# Mutating an antibody Fv against a HicB family antitoxin

Target, a bacterial type II toxin-antitoxin system HicB family antitoxin, or one domain of it: MNLIIEIEQEEDGRWIAEVPDIPGALAYGHTREEAIARVKALSLRVIAERMENGEAVPEMNDVFSVTA

Starting antibody Fv: VH: QVQLVQSGAEVKKPGASVKVSCKASGYTFTNYAIHWVRQAPGQGLEWMGTIIVNYGSTNYAQKFQGRVSMTRDTSTSTVYMELSSLRYEDTAVYYCARNIGAGGYVGYDIDIVAFEYWGQGTLVTVSS VL: QSVLTQPASVSGSPGQSITISCTGTSSDFGADTYVSWYQQHPGKAPKLMIYENSYRPSGVSSRFSGSKSGNTASLTISGLQAEDEADYYCFSALSVNLLVFGGGTKLTVL

Predicted starting complex, target first:
């Protein structure tokens, strides 16, 4: 799984980070690093909720391995 | 520059409904949640609810559950708040406000909420 | 419900510093919640002064500062000026369905 984070700085100096492949995964931060950390955390919460609701999450297909 | 322009003042009778509009400009409309806050004459501020513009999903204050509906039209960059079964105590100025940061994530976890930009307010008077 | 308690009024003289408090009355208002502060002049929409406990949005004077310790948030205004005379509200989001303002504080500049 390789989710792309798009990031840019707004005119007021705050940072916006977005994960385009996860709808609604958009966050701001006071630093570049904070915006990245926040959007990562948000994306994982969205993914977890989708999994708990039985939705397919193909982005996670390669993250876990089940041993025989 | 960010602007939120609301529809004009309304006078309604008890039992009627009112629908207030809030047209946004100067930013990416779908990136930010919009909140509705009201203020009765001489009183403090009261949060009514939030719409996540990207999804159209909503969270309402328990007090307004069943009487309030918040919607958006992305083609016109406009949010709406409709309050039904109006009472005299619903007389207030109704504000729309944009969330401080992009995201405004609701339903999975609470995000950081603050009201960065405000509409000018819409007076709704409920009288016989 | 009195979840966030503010004094009804405070006053100060030009040039002084004043502090407005906002105290949570439930365990929901703890160390992991954020507070914002709003200034409202008569007949006008509120204006955001402080968010995330202590950050100023662009265009807000550095005379305004915010802090939070335990269950009490504070707005401090230094170098008090006549135009600071207004109502001030604290705010916090305690859950997705419980977003609350304090009762408001009237600041008078004497």
């Amino acid at each position: 799984m390789n989710l792309i984070i798009e990031i840019e700085q707004e005119e007021d100096g705050r940072w916006i980070a977005e994960v385009p492949d996860i709808p609604g995964a958009l966050a701001y931060g006071h630093t570049r690093e904070e915006a990245i950390a926040r959007v990562k955390a948000l994306s994982l919460r969205v993914i977890a909720e989708r999994m708990e609701n039985g939705e397919a999450v193909p982005e996670m297909n390669d993250v876990f391995s089940v041993t025989a | 520059q960010v602007q939120l322009v609301q529809s004009g003042a309304e006078v309604k009778k008890p039992g009627a409904s009112v629908k207030v509009s809030c047209k946004a400009s100067g930013y990416t409309f779908t990136n930010y949640a919009i909140h509705w806050v009201r203020q009765a004459p001489g009183q403090g501020l009261e949060w009514m609810g939030t719409i996540i513009v990207n999804y159209g999903s909503t969270n309402y204050a328990q007090k307004f559950q069943g009487r309030v509906s918040m919607t958006r039209d992305t083609s016109t960059s406009t949010v709406y708040m409709e309050l039904s079964s109006l009472r005299y105590e619903d007389t207030a100025v109704y504000y729309c406000a944009r969330n401080i940061g992009a995201g405004g994530y609701v339903g999975y976890d609470i995000d950081i909420v603050a009201f960065e930009y405000w509409g000018q307010g819409t007076l709704v008077t409920v009288s016989s | 419900q009195s979840v966030l308690t503010q004094p009804a009024s405070v006053s100060g003289s030009p040039g002084q510093s004043i502090t407005i408090s906002c105290t949570g009355t439930s365990s929901d208002f703890g160390a992991d919640t954020y507070v914002s502060w709003y200034q409202q002049h008569p007949g006008k929409a509120p204006k955001l002064m402080i968010y995330e406990n202590s950050y100023r949005p662009s265009g807000v004077s550095s005379r305004f500062s915010g802090s939070k310790s335990g269950n009490t948030a504070s707005l401090t205004i230094s170098g008090l000026q006549a135009e600071d005379e207004a109502d001030y509200y604290c705010f916090s989001a305690l859950s997705v369905n419980l977003l609350v303002f304090g009762g408001g504080t009237k600041l008078t500049v004497l």

The site spans target strands (Glu10, Arg14, Ile16, Leu26, Ala27, Tyr28), loops (Asp12, Pro23, Gly24, His30) and helical residues (Glu34, Arg38, Leu42, Arg45, Val46, Glu49, Arg50). Binder residues are marked VH or VL, and unmarked residues are the target's. Numbering is sequential along each chain.

Every structure and outcome here comes from computation, not measurement. Each round starts from the best design so far and is compared with it.

## Round 1: VH p.Ile100Leu

VH Ile100, in CDR-H3, packs against Arg14 and Tyr28, and its backbone hydrogen-bonds to Arg14. Does leucine reduce predicted affinity?

Prediction: Yes, affinity seems to decrease, and the complex cannot be placed reliably. Isoleucine branches nearer the backbone, which may suit this spot. Isoleucine stays.

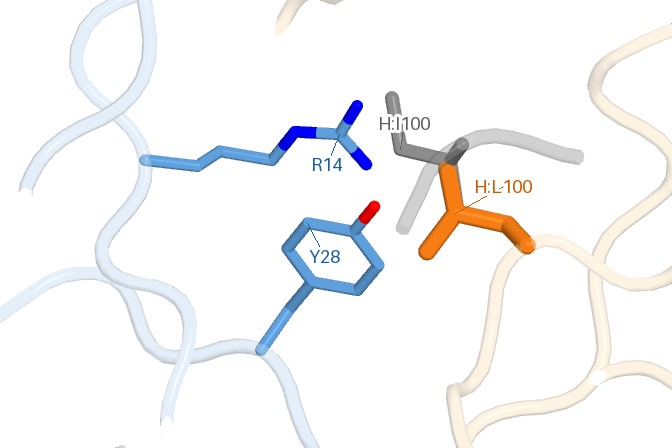
VH p.Ile100Leu beside Arg14 and Tyr28, with the old side chain gray, the new one orange and target residues blue. These views use one predicted model apiece and draw its polar contacts as dashes; a bond that most other predictions lack is treated as absent in the text.

## Round 2: VL p.Tyr55Asn

VL Tyr55, in CDR-L2, rests against His30. Where does the asparagine variant stand in predicted binding?

Prediction: Far behind, with no dependable binding geometry. A small amide probably cannot replace a broad ring against histidine. Tyrosine stays.

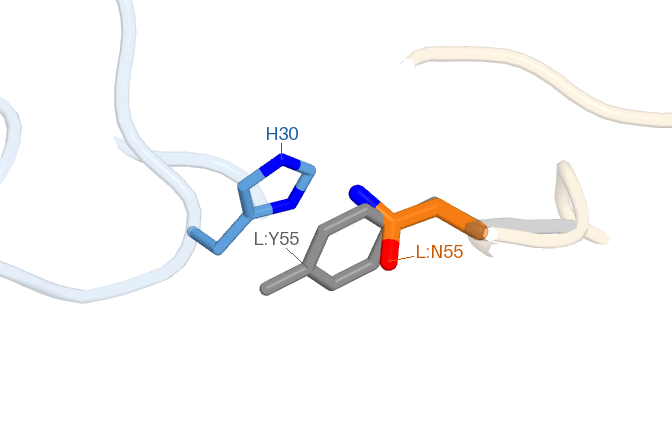
VL p.Tyr55Asn near His30, overlaid on the earlier pose.

## Round 3: VH p.Asn54Ile, p.Val106Pro and p.Tyr108Trp

VH Asn54, in CDR-H2, grazes Gly24. In CDR-H3, VH Val106 has no steady contact and VH Tyr108 lies against Glu49. Do these mutations make the binder less effective?

Prediction: No, more effective, and all three carry forward. VH Ile54 packs against Pro23 and VH Pro106 against Glu49, while VH Trp108 has no lasting contact. VH Tyr32 switches its hydrogen bond from Glu10 to Tyr28, and VH Tyr55 leaves Gly24. Nonpolar packing or loop stiffening may help, but no mutation can be credited alone.

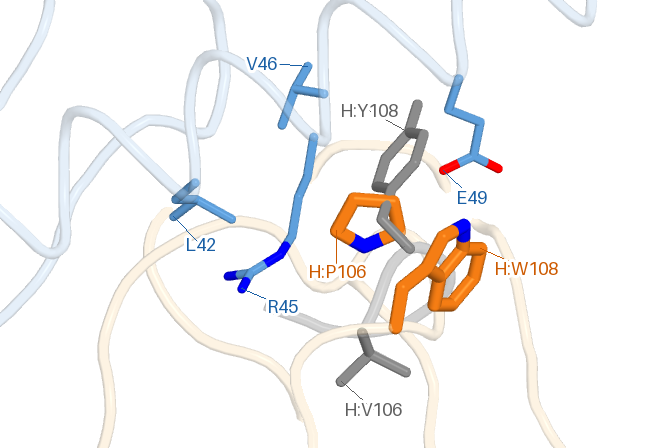
VH p.Tyr108Trp and p.Val106Pro with Leu42, Arg45, Val46 and Glu49.

## Round 4: VL p.Tyr55Leu

VL Tyr55 still leans on His30. What does leucine do to the interaction?

Prediction: It loosens it greatly, leaving the pose uncertain. With asparagine also faring poorly, the flat ring seems to matter beyond simple hydrophobicity. Tyrosine stays.

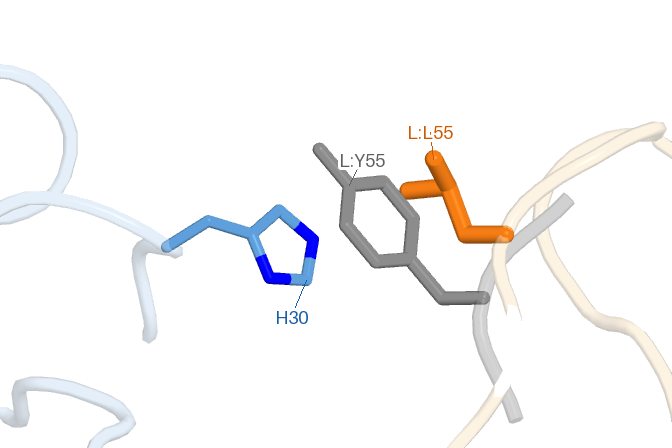
VL p.Tyr55Leu near His30.

## Round 5: VH p.Ala102Ile

VH Ala102, in CDR-H3, touches Leu26 and Tyr28. Claim: the isoleucine variant binds about equally. True or false?

Prediction: True. Isoleucine also reaches Ala27, and VH Glu116 no longer sits close to the like-charged Asp12. The patch apparently accepts extra bulk without rewarding it. Alanine stays.

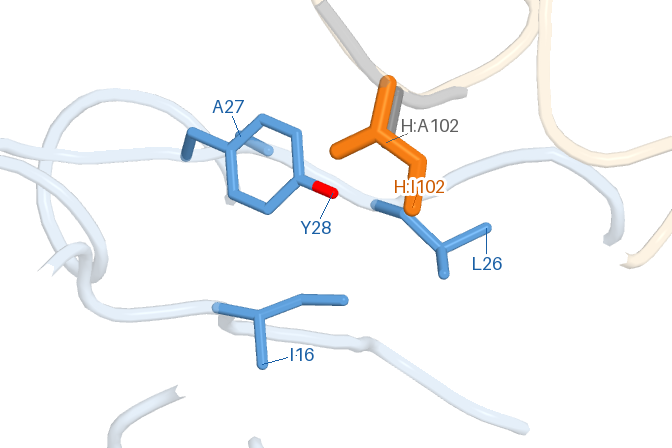
VH p.Ala102Ile with Ile16, Leu26, Ala27 and Tyr28.

## Round 6: VL p.Glu52Arg

VL Glu52, in CDR-L2, hydrogen-bonds to His30 and forms a salt bridge with Arg38. True or false: arginine would boost predicted affinity.

Prediction: False; affinity falls sharply and no convincing pose emerges. Reversing the charge probably replaces attraction to Arg38 with repulsion. Glutamate stays.

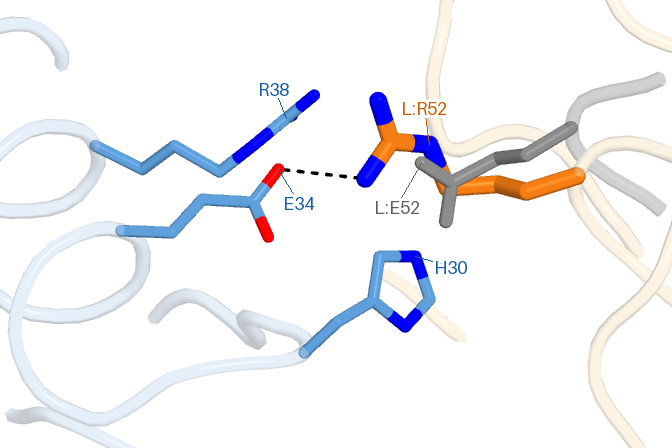
VL p.Glu52Arg with His30, Glu34 and Arg38.

## Round 7: VH p.Ile100Leu, p.Ala102Pro and p.Gly107Pro; VL p.Ala31Ser

VH Ile100 bonds to Arg14 through its backbone, and VH Ala102 touches Leu26 and Tyr28. VH Gly107 (CDR-H3) and VL Ala31 (CDR-L1) have no steady contacts. Does this set reduce predicted affinity?

Prediction: No, affinity seems to increase, and all four carry forward. VH Leu100 packs against Tyr28, VH Pro102 adds Ile16 and Ala27, and VH Pro107 brushes Glu49. VL Ser31 stays clear. The prolines may preorganize the loop, though individual contributions are unresolved.

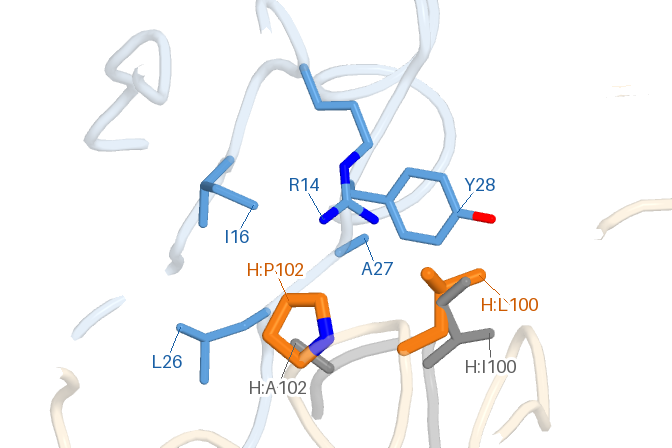
VH p.Ala102Pro and p.Ile100Leu with Arg14, Ile16, Leu26, Ala27 and Tyr28.

## Round 8: VL p.Leu98Lys

VL Leu98, in CDR-L3, makes no regular target contact. Where does the lysine variant stand in predicted binding?

Prediction: Level. Lysine is also out of contact, which probably explains the tolerance, although VH Leu100 gains a backbone hydrogen bond to Arg14. The mutation is not kept.

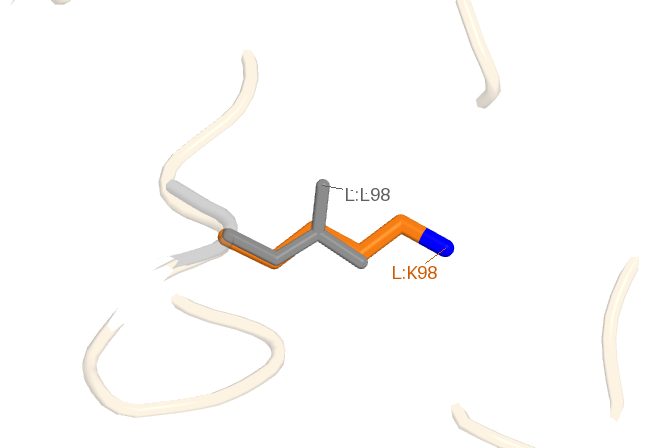
VL p.Leu98Lys, with no target residue near enough to draw.

## Round 9: VH p.Pro102Ile

VH Pro102 covers Ile16, Leu26, Ala27 and Tyr28. Does isoleucine make the binder less effective?

Prediction: Yes. Isoleucine touches the same residues, but VH Leu100 loses Tyr28. Since isoleucine only matched alanine earlier, proline's advantage probably lies in backbone shape rather than bulk. Proline stays.

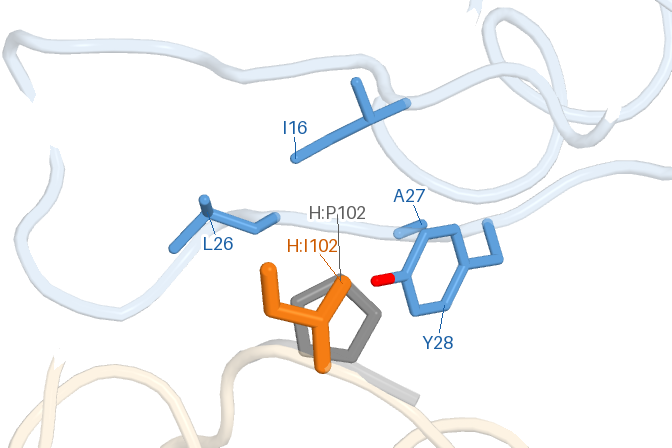
VH p.Pro102Ile with Ile16, Leu26, Ala27 and Tyr28.

## Round 10: VH p.Gly101Tyr, p.Tyr105Phe and p.Asp111Ala

In CDR-H3, VH Gly101 grazes Tyr28, VH Tyr105 packs against Val46 and Glu49, and VH Asp111 skims Arg38. What do these mutations do to the interaction?

Prediction: They loosen it greatly, and no trustworthy pose results. A ring replacing glycine may crowd the loop, but the lost hydroxyl or charge could also matter. None is kept.

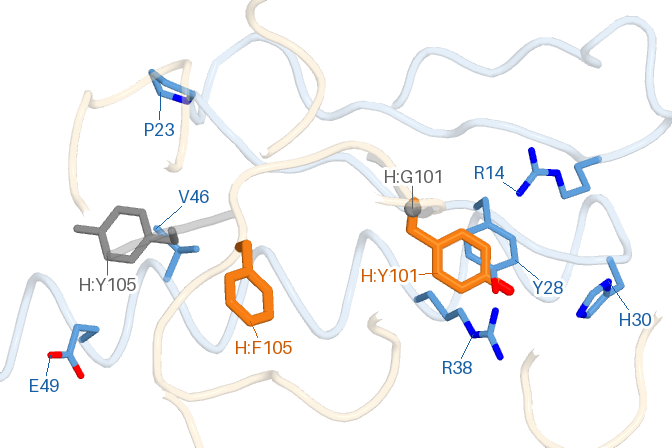
VH p.Tyr105Phe and p.Gly101Tyr overlaid on the earlier pose, with Arg14, Tyr28, Val46 and Glu49 among the residues drawn.

## Round 11: VH p.Asp111Pro

VH Asp111 only skims Arg38. Claim: the proline variant binds about equally. True or false?

Prediction: False; it binds better and carries forward. Proline makes no steady contact in this model, but VH Asp109 now packs against Arg45. The benefit may be indirect, through a better-held loop.

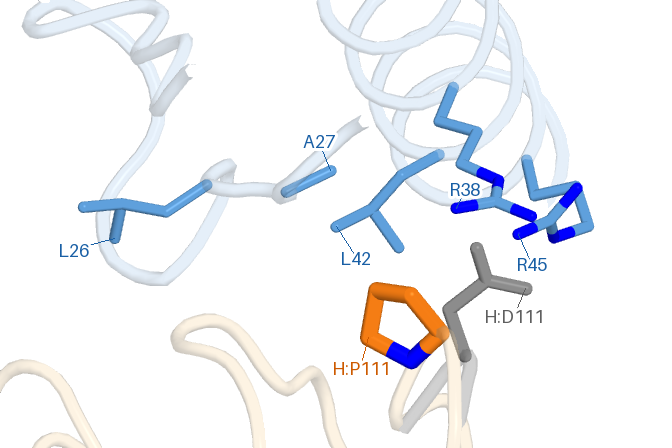
VH p.Asp111Pro with Leu26, Ala27, Arg38, Leu42 and Arg45.

## Round 12: VH p.Leu100Ile

VH Leu100 now both packs against Tyr28 and bonds through its backbone to Arg14. True or false: restoring isoleucine would boost predicted affinity.

Prediction: True, and isoleucine carries forward. The contacts are unchanged and do not explain the gain. The result agrees with round 1, suggesting that round 7 improved despite its leucine.

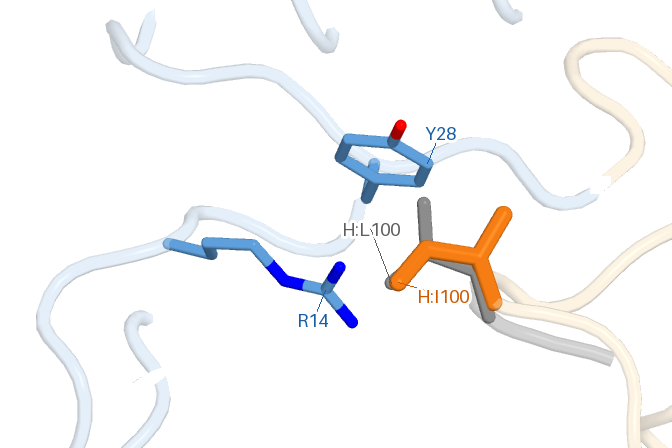
VH p.Leu100Ile with Arg14 and Tyr28.

## Round 13: VH p.Ile100Val and p.Asp109Asn; VL p.Tyr55Glu

VH Ile100 contacts Arg14 and Tyr28, and VL Tyr55 contacts His30. VH Asp109, in CDR-H3, packs against Leu42 and Arg45 and forms a salt bridge with the latter. Does this set reduce predicted affinity?

Prediction: Yes, affinity seems to decrease. VH Val100 keeps the Arg14 bond but loses Tyr28, as does VH Ile112. VH Asn109 lacks the salt bridge and only brushes the helix, while VL Glu55 still touches His30. Lost charge pairing and thinner packing may both contribute. None is kept.

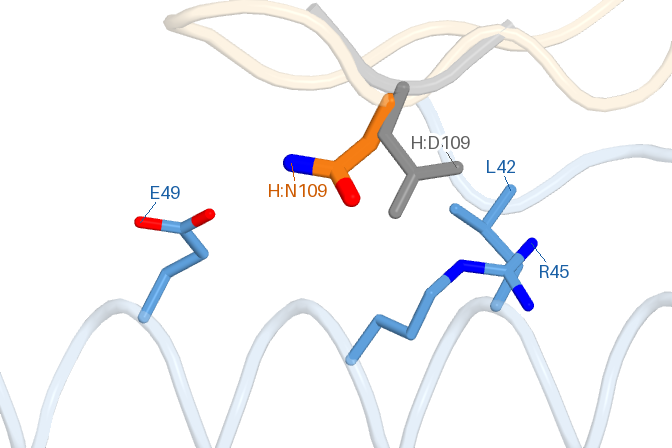
VH p.Asp109Asn with Leu42, Arg45 and Glu49.

## Round 14: VH p.Ile54Asn and p.Gly104Ala; VL p.Tyr51Phe

VH Ile54 rests on Pro23, and VH Gly104, in CDR-H3, shares a backbone hydrogen bond with Gly24. Framework residue VL Tyr51 packs against Tyr28 and His30. Where does this variant stand in predicted binding?

Prediction: Behind. VH Ala104 and VL Phe51 preserve those contacts, but VH Asn54 merely grazes Pro23 and Gly24, and VH Pro102 loses Tyr28. Reduced nonpolar packing is a plausible cause, though no mutation is isolated. None is kept.

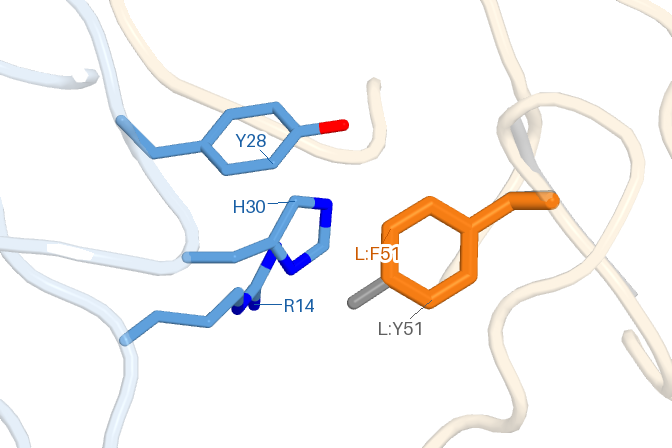
VL p.Tyr51Phe with Arg14, Tyr28 and His30.

## Round 15: VL p.Glu52Tyr

VL Glu52 hydrogen-bonds to Tyr28 and His30 and pairs with Arg38, while lying near the like-charged Glu34. Does tyrosine make the binder less effective?

Prediction: Yes, much less, with no reliable docking. As with arginine, losing the carboxylate's network probably outweighs any relief from Glu34. Glutamate stays.

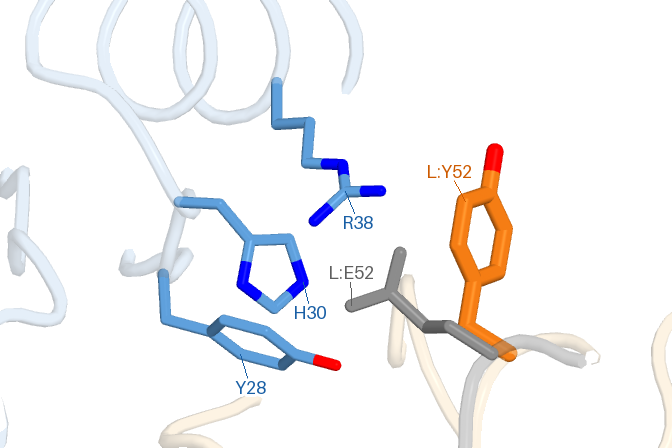
VL p.Glu52Tyr overlaid on the earlier pose, with Tyr28, His30 and Arg38.

## Round 16: VH p.Ile100Leu, p.Gly101Leu and p.Gly103Tyr

VH Ile100 contacts Arg14 and Tyr28, both of which VH Gly101 grazes. Farther along CDR-H3, VH Gly103 brushes Gly24 and Leu26. What do these mutations do to the interaction?

Prediction: They loosen it severely, leaving the arrangement unresolved. Leucine at VH position 100 is already disfavored, and the glycines may supply clearance or flexibility that large residues cannot. None is kept.

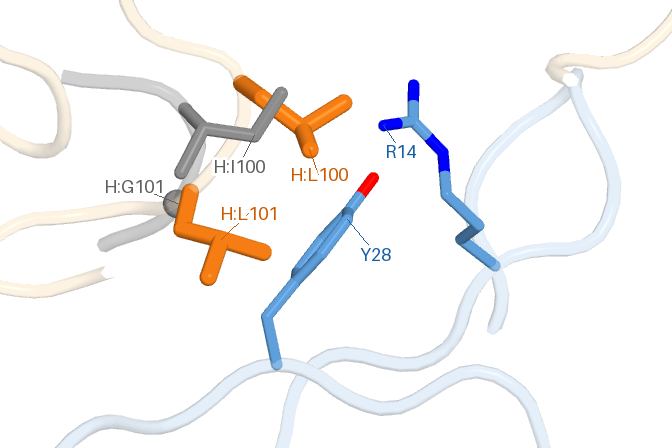
VH p.Ile100Leu and p.Gly101Leu with Arg14 and Tyr28.

## Round 17: VH p.Ile112Tyr

VH Ile112, in CDR-H3, packs against Tyr28 and Arg38. Claim: the tyrosine variant binds about equally. True or false?

Prediction: False; it binds worse. Tyrosine keeps only Arg38. Despite new contacts elsewhere, VH Asp109 loses Leu42, and VH Pro111 loses contacts it has acquired with Ala27 and Leu42. The larger ring probably displaces the loop. Isoleucine stays.

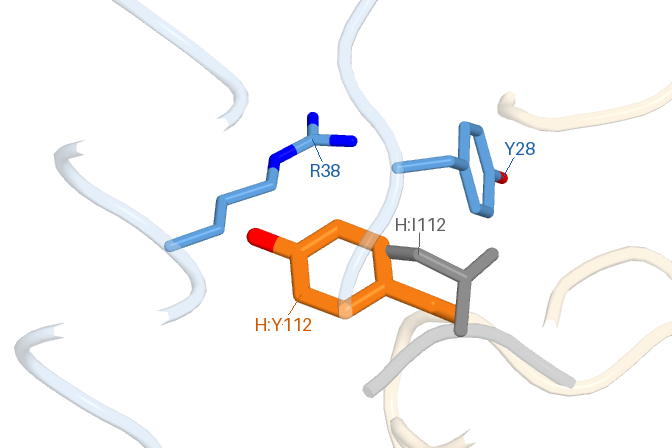
VH p.Ile112Tyr with Tyr28 and Arg38.

## Round 18: VH p.Tyr55Arg

VH Tyr55, in CDR-H2, packs against Pro23 and hydrogen-bonds to its backbone. True or false: arginine would boost predicted affinity.

Prediction: False; affinity drops steeply. Arginine hardly reaches Pro23, and VH Ile54 loses it too. A flexible, charged chain seems a poor substitute for a ring against proline. Tyrosine stays.

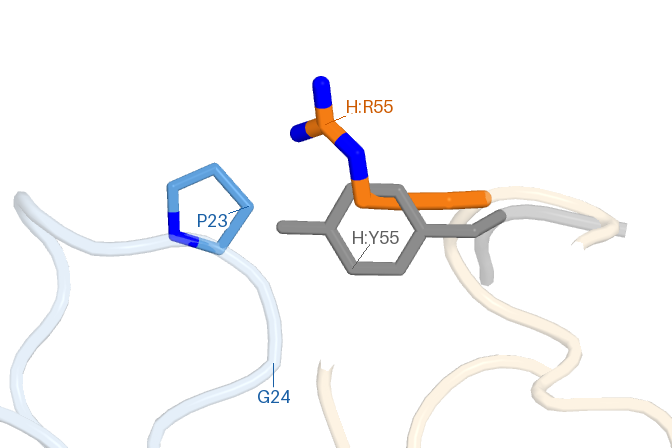
VH p.Tyr55Arg with Pro23 and Gly24.

## The resulting design

The best design overall comes from round 12: VH: QVQLVQSGAEVKKPGASVKVSCKASGYTFTNYAIHWVRQAPGQGLEWMGTIIVIYGSTNYAQKFQGRVSMTRDTSTSTVYMELSSLRYEDTAVYYCARNIGPGGYPPWDIPIVAFEYWGQGTLVTVSS VL: QSVLTQPASVSGSPGQSITISCTGTSSDFGSDTYVSWYQQHPGKAPKLMIYENSYRPSGVSSRFSGSKSGNTASLTISGLQAEDEADYYCFSALSVNLLVFGGGTKLTVL

It carries VH p.Asn54Ile, p.Ala102Pro, p.Val106Pro, p.Gly107Pro, p.Tyr108Trp and p.Asp111Pro, plus VL p.Ala31Ser. It is predicted to bind far better than the start, with moderate confidence in the interface.

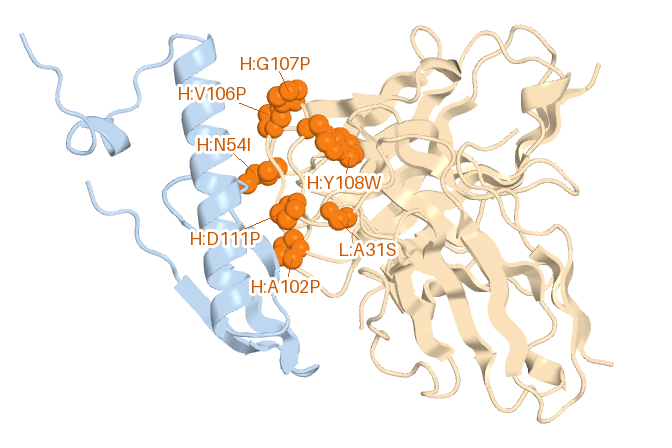
The final complex, with the target pale blue, the binder pale orange and side chains differing from the start as orange spheres.

## What this target wants

Around Tyr28 and His30, the predictions favor the VL Glu52 carboxylate, paired with Arg38, and the aromatic VL Tyr55. They favor isoleucine at VH positions 100 and 112, and the ring and hydroxyl of VH Tyr55 against Pro23. Prolines in CDR-H3 fare well, most clearly at VH positions 102 and 111.

Evidence from grouped mutations is less certain, but supports nonpolar VH Ile54 at Pro23, acidic VH Asp109 at Arg45, and leaving VH Gly101 and Gly103 small.

The predictions argue against removing the charge of VL Glu52, replacing the tyrosine at position 55 of either chain, putting leucine at VH position 100, or enlarging VH Ile112.